Side-chain swaps in an antibody Fv against 4-carboxymuconolactone decarboxylase

The target was 4-carboxymuconolactone decarboxylase from Actinomycetes: MNDRLALGLARQAELAGPDDRRRDTYARVARIAPDLPRLAIEFAWGDIHRRPGLDAARRELVVLGALIALGGVHAQIESHLDSALNAGLSPGELVEAIMQALPYAGFPRVFAAMDLACDVFERRGVVPARPPDMKE

The starting Fv, with its heavy chain (HC) and light chain (LC) each numbered sequentially: VH: QVQLVQSGAEVKKPGSSVKVSCKASGGEFRIYAYHWVRQAPGQGLEWMGEIITAQKRLDYNQRFKGRVTITADESTSTAYMELSSLRSEDTAVYYCARGLSPFFARILGIWGQGTLVTVSS VL: DIVMTQTPLSLSVTPGQPASISCRSSQSLLASEPNTYLHWYLQKPGQSPQLLIYEASQRASGVPDRFSGSGSGTDFTLKISRVEAEDVGVYYCMQAVKSPYTFGQGTKLEIK

Predicted starting complex, target first:
């Protein structure tokens, strides 16, 4: 039990630097449901994200695709955009990952995710390379 | 029950360094935040910094400008605080404290007994 | 740095009477909602500090219900409904909203 939480915290820290908002949310929820943030860290980060056979960057792309398709989970999309950048994905690669969700998640969810990507890029001071014209 | 046991009192000369230890007993070590807080004689409390090993988090009070180094040894469940270039105004009791839980890391729930460091010529 | 100012700095109370300690921050502590990172500690004579109240109003384990905390934003209050002899010591508020975390100057409580 203690190993899973420690391993999950370590994995999360590798990909998400200090994120006061997520820590604040977990602390708030823990006041009434302490198991929920513990299980989320243990299971999502400790058990699944740490599995061998797929690197962190590719795992974050799958996570983003699932969250975009789920919809309405803006805080989670935003935090995983940060994790994807920290895993070594470029801003341009994240734009393409969001575009790739379009045929399957639809315009409203993709526009919402793209808007969040703008916010994350601005906050981190990164600028995606100006993409070439679509005919390329 | 979790306890924090600190190393014993030290007398140091100006310009030297001191390293205070804080051994945690009971429970997992690396998921908790460990803070260092000092108290000069007759004065209030001053936060020096924190470490969370599992999260690779280190945060220092900039007032100490690189004179403070906080480390941890997971194999011995021990946190350390080293203060270099000691001055007479660094004479204080140095406390370690642990976060109340992994999710309440900024709430100093458990405190060590304190370590008196005296800096005099 | 966020400055925490306590009033009074010293308080002398007859046993059984109430006591109230004020803590005021130089900046609003609401910037990190949903949590209020304002905590109260008691340092009894010759002892290490101990947690009394966390997040403005939550009593720590083992703290008697005669202790209560309230407030938000910049103004916070610790109240003791009936002071007892074991309550003597120095009370500190602390903000943990923004690094460096900072303490008030302390309020010394004495028994008349």
């Amino acid at each position: 039990m203690n190993d899973r939480l420690a391993l999950g915290l370590a994995r999360q820290a590798e990909l998400a630097g200090p994120d006061d908002r997520r820590r604040d949310t977990y602390a708030r929820v823990a006041r009434i449901a302490p198991d929920l943030p513990r299980l989320a860290i243990e299971f999502a980060w400790g058990d699944i994200h740490r599995r061998p056979g797929l690197d962190a960057a590719r795992r974050e792309l799958v996570v983003l695709g699932a969250l975009i398709a789920l919809g309405g989970v803006h805080a989670q999309i935003e935090s995983h955009l940060d994790s994807a950048l920290n895993a070594g994905l470029s801003p341009g690669e994240l734009v393409e990952a969001i575009m790739q969700a379009l045929p399957y998640a639809g315009f409203p969810r993709v526009f919402a995710a793209m808007d969040l990507a703008c916010d994350v890029f601005e906050r981190r001071g990164v600028v995606p390379a100006r993409p070439p014209d679509m005919k390329e | 029950q979790v306890q924090l046991v600190q190393s014993g009192a030290e007398v140091k000369k100006p310009g030297s360094s001191v390293k205070v230890s804080c051994k945690a007993s009971g429970g997992e070590f690396r998921i908790y935040a460990y803070h260092w807080v000092r108290q000069a004689p007759g004065q209030g409390l001053e936060w020096m910094g924190e470490i969370i090993t599992a999260q690779k988090r280190l945060d220092y009070n900039q007032r100490f400008k690189g004179r403070v180094t906080i480390t941890a040894d997971e194999s011995t469940s021990t946190a350390y605080m080293e203060l270099s270039s000691l001055r007479s105004e660094d004479t204080a009791v140095y406390y370690c404290a642990r976060g109340l839980s992994p999710f309440f890391a900024r709430i100093l729930g458990i405190w060590g007994q304190g370590t008196l460091v005296t800096v005099s010529s | 740095d966020i400055v925490m100012t306590q009033t009074p700095l010293s308080l002398s109370v007859t046993p059984g009477q109430p006591a109230s300690i004020s803590c005021r921050s130089s900046q609003s502590l609401l910037a990190s909602e949903p949590n209020t990172y304002l905590h109260w500690y008691l340092q009894k004579p010759g002892q290490s500090p101990q947690l009394l109240i966390y997040e403005a109003s939550q009593r720590a384990s083992g703290v008697p219900d005669r202790f209560s905390g309230s407030g938000s934003g910049t103004d916070f209050t610790l109240k003791i409904s009936r002071v007892e002899a074991e309550d003597v010591g120095v009370y500190y508020c602390m903000q943990a909203v923004k690094s460096p975390y900072t303490f008030g100057q302390g309020t010394k409580l004495e028994i008349k």

All structures and binding effects described here were predicted by computer, and none was measured at the bench.

1. HC Thr53Pro, in CDR-H2, left the modelled interaction about as strong as that of the starting Fv. Threonine had no stable contact with the target, and proline made none either. Proline restricts the backbone and removes an amide hydrogen, but the loop apparently accommodated this at a position that was doing little at the interface. The starting Fv remained the parent sequence, meaning the best design so far and the one on which the next mutant was built.

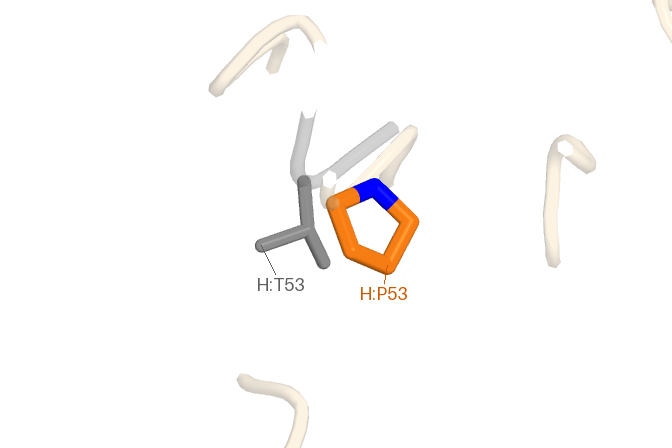
HC Thr53Pro is shown with the old side chain in gray and the new one in orange, with no target residue (blue in the close-ups) near enough to be drawn. The close-ups each come from a single predicted structure, whose polar contacts are dashed; some don't hold up in repeat predictions, and the text doesn't count them.

2. With HC Ala105Glu, in CDR-H3, the modelled interaction got stronger. Alanine had only grazed target Arg23, whereas glutamate lay against that arginine and formed a salt bridge with it. The likely explanation was a combination of reach and charge, since the longer side chain could cross the gap and put a carboxylate beside the positive guanidinium group. This mutant became the parent sequence.

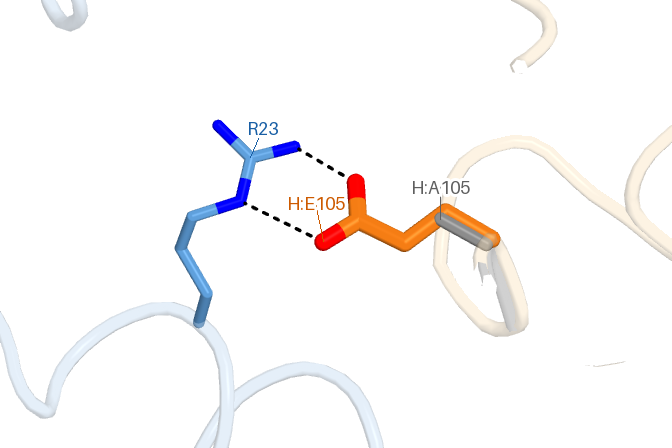
HC Ala105Glu is shown beside target Arg23.

3. HC Arg30Tyr, in CDR-H1, weakened the modelled interaction. Arginine had rested against target Ala6, in a helix near the N-terminus. The tyrosine mutant could not be placed with confidence, so there were no reliable new contacts to explain the result. A rigid aromatic ring may have fitted less easily than a flexible chain, but that was only a guess. The parent sequence kept its arginine.

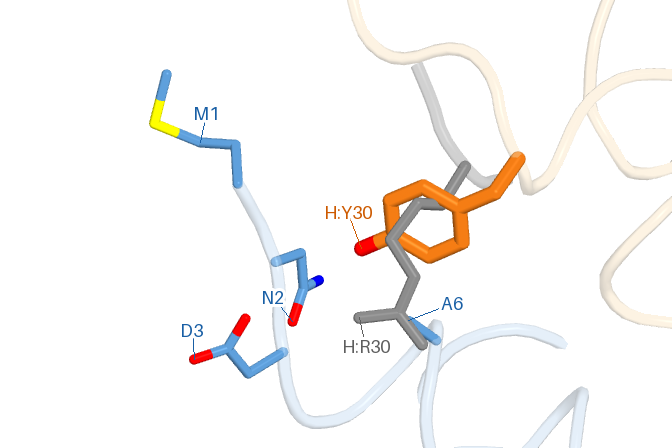
HC Arg30Tyr is shown with target Met1, Asn2, Asp3 and Ala6.

4. HC Arg30Glu reversed the charge at the same position and made no real difference to the modelled interaction. Glutamate preserved the contact with target Ala6, although it brought a negative charge close to target Asp3. Any repulsion was apparently small or offset, which suggested that the tyrosine mutant had suffered from something other than the loss of a positive charge. The swap was not carried forward.

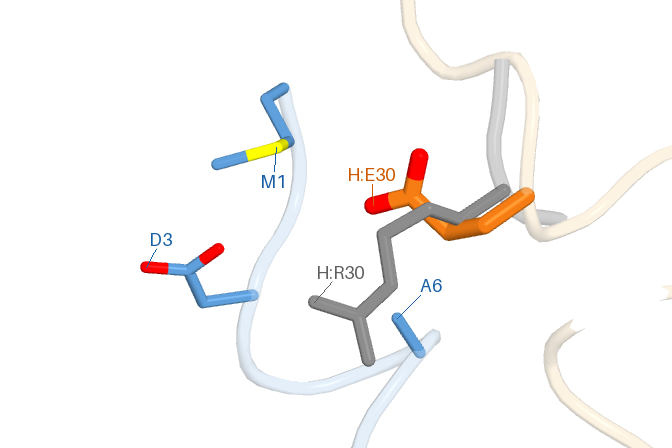
HC Arg30Glu appears alongside target Met1, Asp3 and Ala6.

5. After HC Phe104Leu, in CDR-H3, the modelled interaction was essentially unchanged. The phenyl ring had stretched across target Ala27, Ala30 and Arg31, while leucine reached only Ala27. Elsewhere, HC Glu28 lost contact with target Met1. Giving up that coverage at no evident cost implied that the ring contributed less than its footprint suggested. The parent sequence stayed as it was.

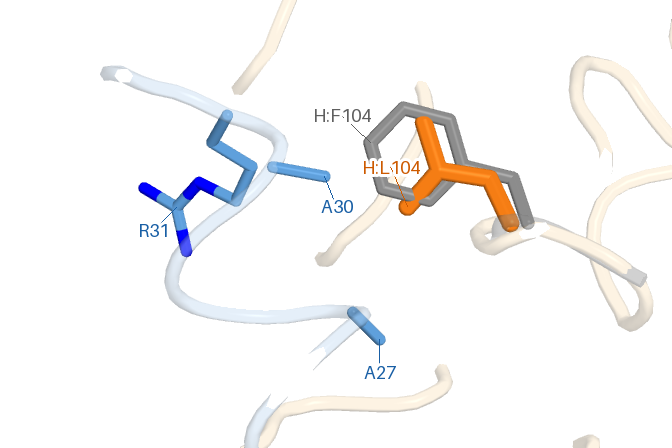
HC Phe104Leu is drawn with target Ala27, Ala30 and Arg31.

6. HC Phe104Gln put a polar side chain at that site, and the modelled interaction became stronger. Glutamine stayed against target Ala27 and Ala30 but let go of Arg31. Around it, HC Phe103 picked up target Leu5, the backbone of LC Pro34 gained a hydrogen bond with target Arg28, and HC Arg57 was no longer close to the like-charged target Arg23. The contact between HC Glu28 and target Met1 disappeared, as it had with leucine. Because leucine had brought no gain, removing the ring could not be the whole explanation. The slender, flexible glutamine may have let the neighboring loops settle more favorably. This swap joined HC Ala105Glu in the parent sequence.

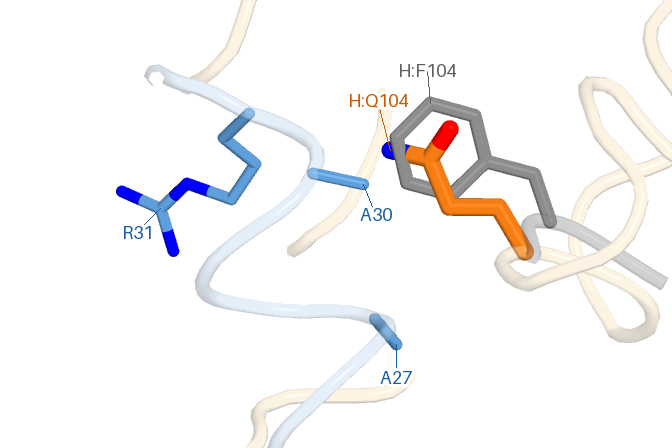
HC Phe104Gln is shown next to target Ala27, Ala30 and Arg31.

7. HC Ile31Val, in CDR-H1, strengthened the modelled interaction. Valine is one carbon smaller than isoleucine, yet it covered the same hydrophobic patch of target Leu5, Ala6 and Leu9. The visible difference lay nearby, where HC Glu28 gained a salt bridge with target Arg38. Trimming the side chain plausibly let the loop adjust enough to make that pair while preserving its nonpolar packing. Valine was carried forward.

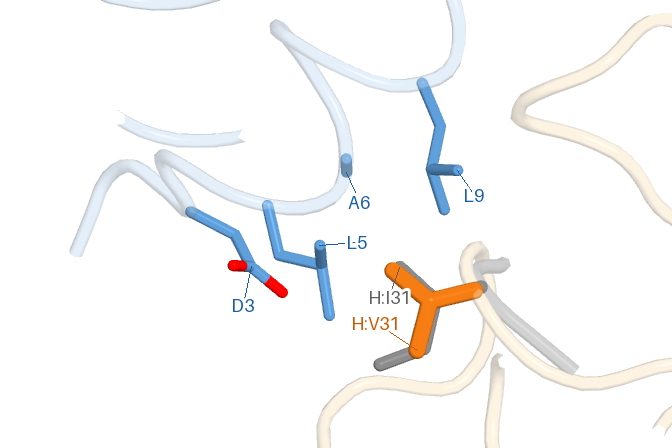
HC Ile31Val is shown among target Asp3, Leu5, Ala6 and Leu9.

8. LC Gln58Trp, in CDR-L2, gave a weaker modelled interaction. Glutamine had leaned on target Arg31, and tryptophan kept that contact while extending to target Ile32. LC Pro34 also came against target Asp24, but its backbone hydrogen bond with target Arg28 was lost. In addition, target Asp24 lost its salbridge partner HC Arg106 and its packing against LC Tyr37. The bulky indole seemed to gain local surface at the expense of the surrounding arrangement, though no single lost contact could be blamed. The parent sequence retained glutamine.

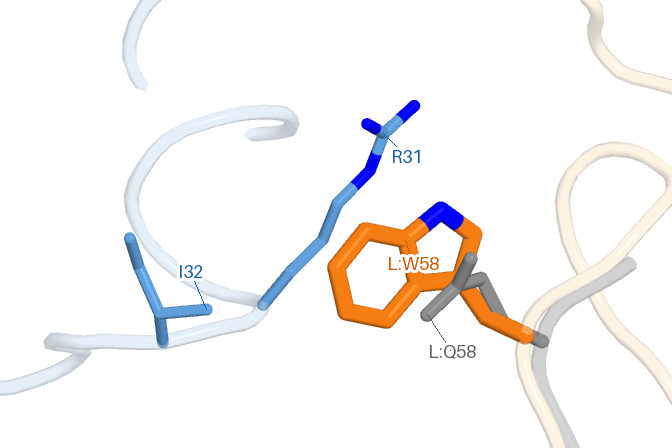
LC Gln58Trp appears with target Arg31 and Ile32.

9. With LC Ser32Ala, in CDR-L1, the modelled interaction held about level. Serine had shared a backbone hydrogen bond with target Arg21, and alanine had no persistent contact with the target. That bond was probably worth little overall, as often happens when water can satisfy the same groups. Serine stayed in the parent sequence.

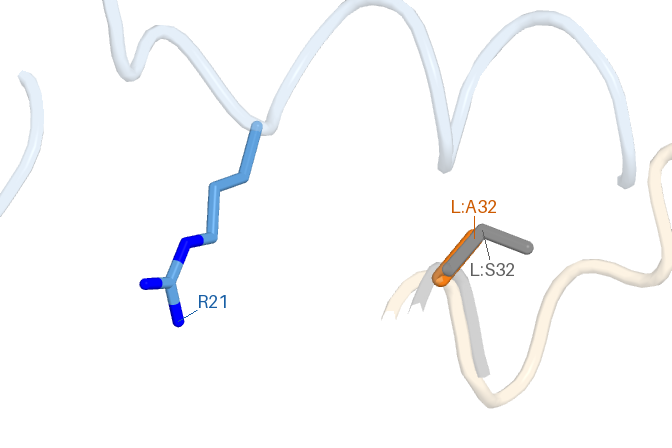
LC Ser32Ala is drawn beside target Arg21.

10. HC Glu28Lys, a charge reversal in CDR-H1, made the modelled interaction weaker. The salt bridge with target Arg38 vanished, and lysine only brushed target Asn2. Across the interface, target Arg31 exchanged packing against LC Tyr54 for packing against LC Glu55. The simplest reading was that this position suited an acid, because a positive side chain could not pair with target Arg38 and might be repelled by it. The swap was dropped.

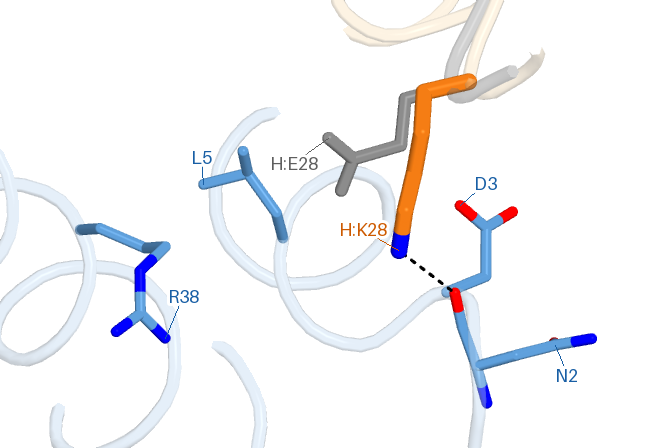
HC Glu28Lys is shown with target Asn2, Asp3, Leu5 and Arg38.

11. HC Arg106Ile, in CDR-H3, left the modelled interaction neither clearly stronger nor weaker. Arginine had formed a salt bridge with target Asp24, while isoleucine found no lasting partner. HC Gln104 also lost touch with target Ala27, as did LC Tyr54 with target Arg31. The contacts did not explain why these losses were tolerated. One possibility was that the salt bridge only just repaid the cost of stripping water from its charged groups. The parent sequence was unchanged.

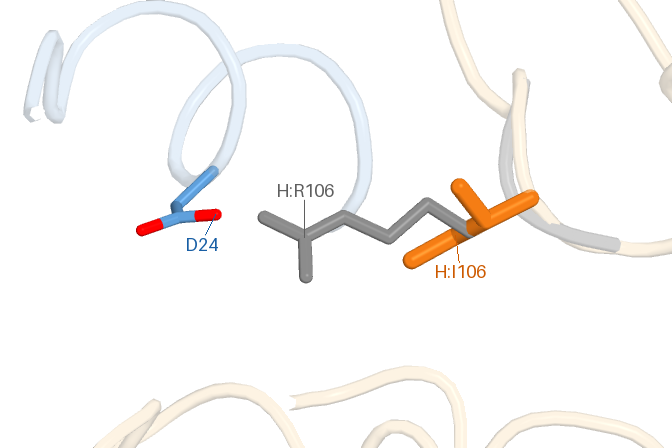
HC Arg106Ile is shown near target Asp24.

12. HC Arg30Thr, in CDR-H1, had little effect on the strength of the modelled interaction. The shorter threonine made only glancing contact with target Ala6, where arginine had packed more fully. With positive, negative and small neutral side chains all faring alike, the position appeared to depend little on charge or on that contact. Of the residues tried there, only the aromatic tyrosine had carried a penalty. Arginine was again retained.

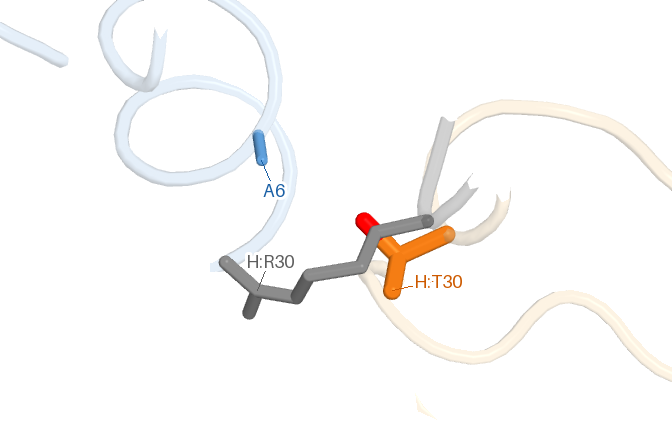
HC Arg30Thr is drawn next to target Ala6.

13. After LC Asn35Asp, in CDR-L1, the modelled interaction got weaker. Asparagine had hydrogen-bonded to the backbone of target Asp24 and nestled against Asp24 and Arg28. Aspartate merely skimmed target Asp24, Thr25 and Arg28. The backbone hydrogen bond between LC Pro34 and target Arg28 went too, and target Arg31 shifted its packing from LC Tyr54 to LC Glu55. Although the two side chains have almost the same shape, aspartate lacks the amide group that can donate a hydrogen bond to a backbone carbonyl. That loss, together with a negative charge beside target Asp24, probably loosened the loop's fit. The parent sequence kept asparagine.

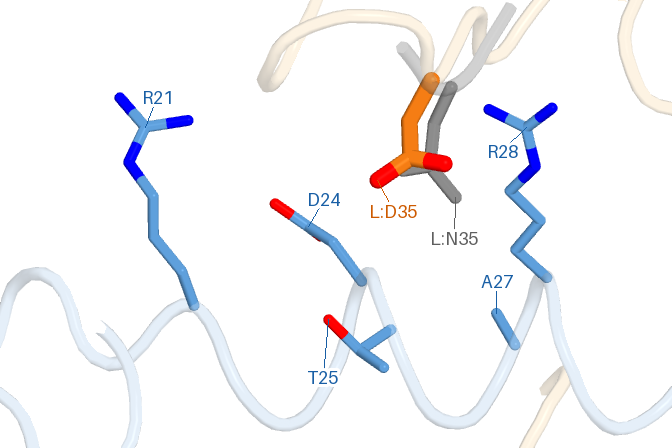
LC Asn35Asp appears with target Arg21, Asp24, Thr25, Ala27 and Arg28.

14. HC Gln55Met, in CDR-H2, produced a stronger modelled interaction. Glutamine had contacted only target Ala13, whereas methionine lay against Leu9, Ala13 and Arg23. A flexible, nonpolar side chain seemed well matched to a surface made of leucine, alanine and presumably the aliphatic stem of the arginine. It also extended the coverage around target Leu9, which HC Val31 already touched. This mutant became the parent sequence.

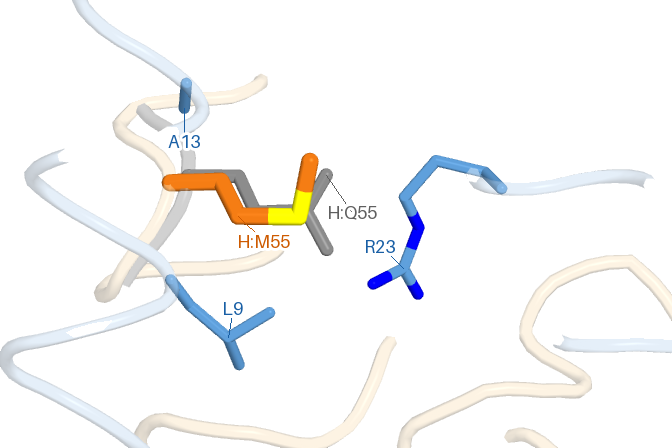
HC Gln55Met is shown with target Leu9, Ala13 and Arg23.

15. HC Met55Glu placed an acid at the same site and weakened the modelled interaction. Glutamate still touched target Leu9 and Ala13 and even formed a salt bridge with Arg23, but neighboring HC Ala54 lost its contact with target Leu9. Holding a carboxylate against a largely nonpolar patch probably cost more than the ion pair returned, especially as target Arg23 already had a partner in HC Glu105. Both polar residues tried here, glutamine and glutamate, ranked below methionine, which stayed in the parent sequence.

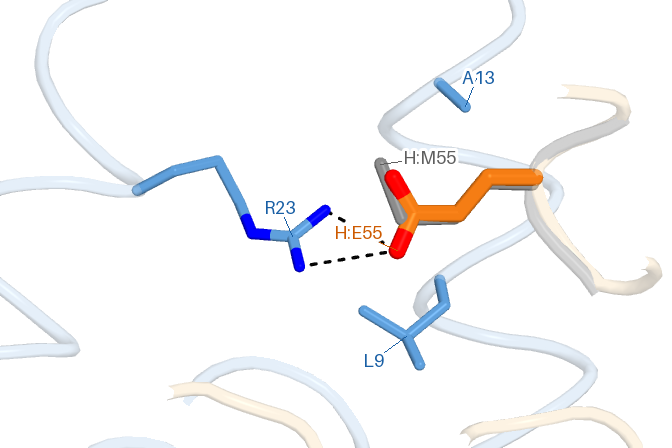
HC Met55Glu is drawn alongside target Leu9, Ala13 and Arg23.

16. With HC Phe103Met, in CDR-H3, the modelled interaction became weaker. Both side chains touched target Leu5, Tyr26, Pro37, Arg38 and Ile41, so the identity of the partners did not account for the difference. A flat, rigid ring may have filled this mostly hydrophobic pocket more snugly, and with less loss of flexibility, than a methionine chain. Phenylalanine was kept.

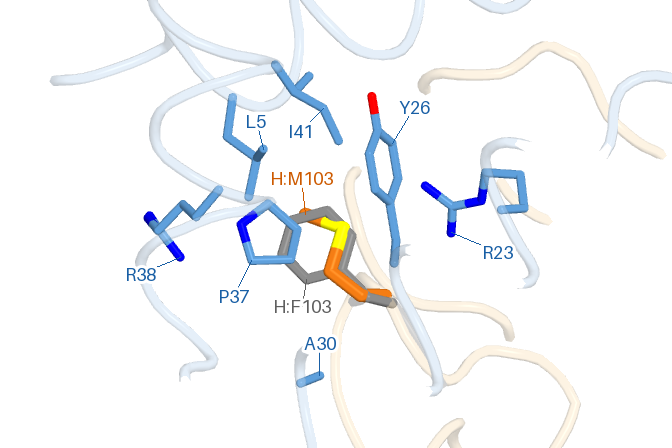
HC Phe103Met is shown among target Leu5, Arg23, Tyr26, Ala30, Pro37, Arg38 and Ile41.

The best design in the series was mutant 14, which carried HC Ile31Val/Gln55Met/Phe104Gln/Ala105Glu and an unchanged LC. Its modelled interaction was far stronger than that of the starting Fv, and its interface was predicted with confidence.

Its sequence was: VH: QVQLVQSGAEVKKPGSSVKVSCKASGGEFRVYAYHWVRQAPGQGLEWMGEIITAMKRLDYNQRFKGRVTITADESTSTAYMELSSLRSEDTAVYYCARGLSPFQERILGIWGQGTLVTVSS VL: DIVMTQTPLSLSVTPGQPASISCRSSQSLLASEPNTYLHWYLQKPGQSPQLLIYEASQRASGVPDRFSGSGSGTDFTLKISRVEAEDVGVYYCMQAVKSPYTFGQGTKLEIK

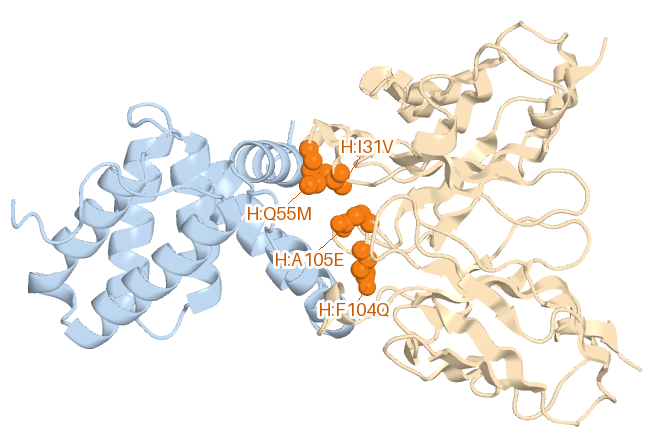
The whole final complex is shown with the target in pale blue, the binder in pale orange and the side chains that differ from the start as orange spheres.

Against this mostly helical site, the predictions favored closely fitted nonpolar side chains on the hydrophobic patches. These were phenylalanine at HC 103 for the pocket around target Tyr26, Pro37 and Ile41, a compact valine at HC 31 for target Leu5, Ala6 and Leu9, and methionine at HC 55 for target Leu9 and Ala13. At HC 104, over target Ala27 and Ala30, they preferred glutamine to either hydrophobic residue tried.

Among the polar contacts, they favored glutamate at HC 105 for target Arg23, glutamate at HC 28 for target Arg38, and a neutral hydrogen-bond donor at LC 35 for the backbone of target Asp24. LC Tyr37 also hydrogen-bonded to target Asp24 and LC Glu55 paired with target Arg31, but neither was varied. HC 53, HC 106 and LC 32 tolerated the swaps tried, and HC 30 accepted glutamate or threonine.

The changes to avoid, by these predictions, were large aromatics at HC 30 or LC 58, a positive charge at HC 28, an acid at HC 55 or LC 35, and a flexible chain in place of the ring at HC 103. An added salt bridge or a wider footprint appeared to help only when the side chain also suited its surroundings.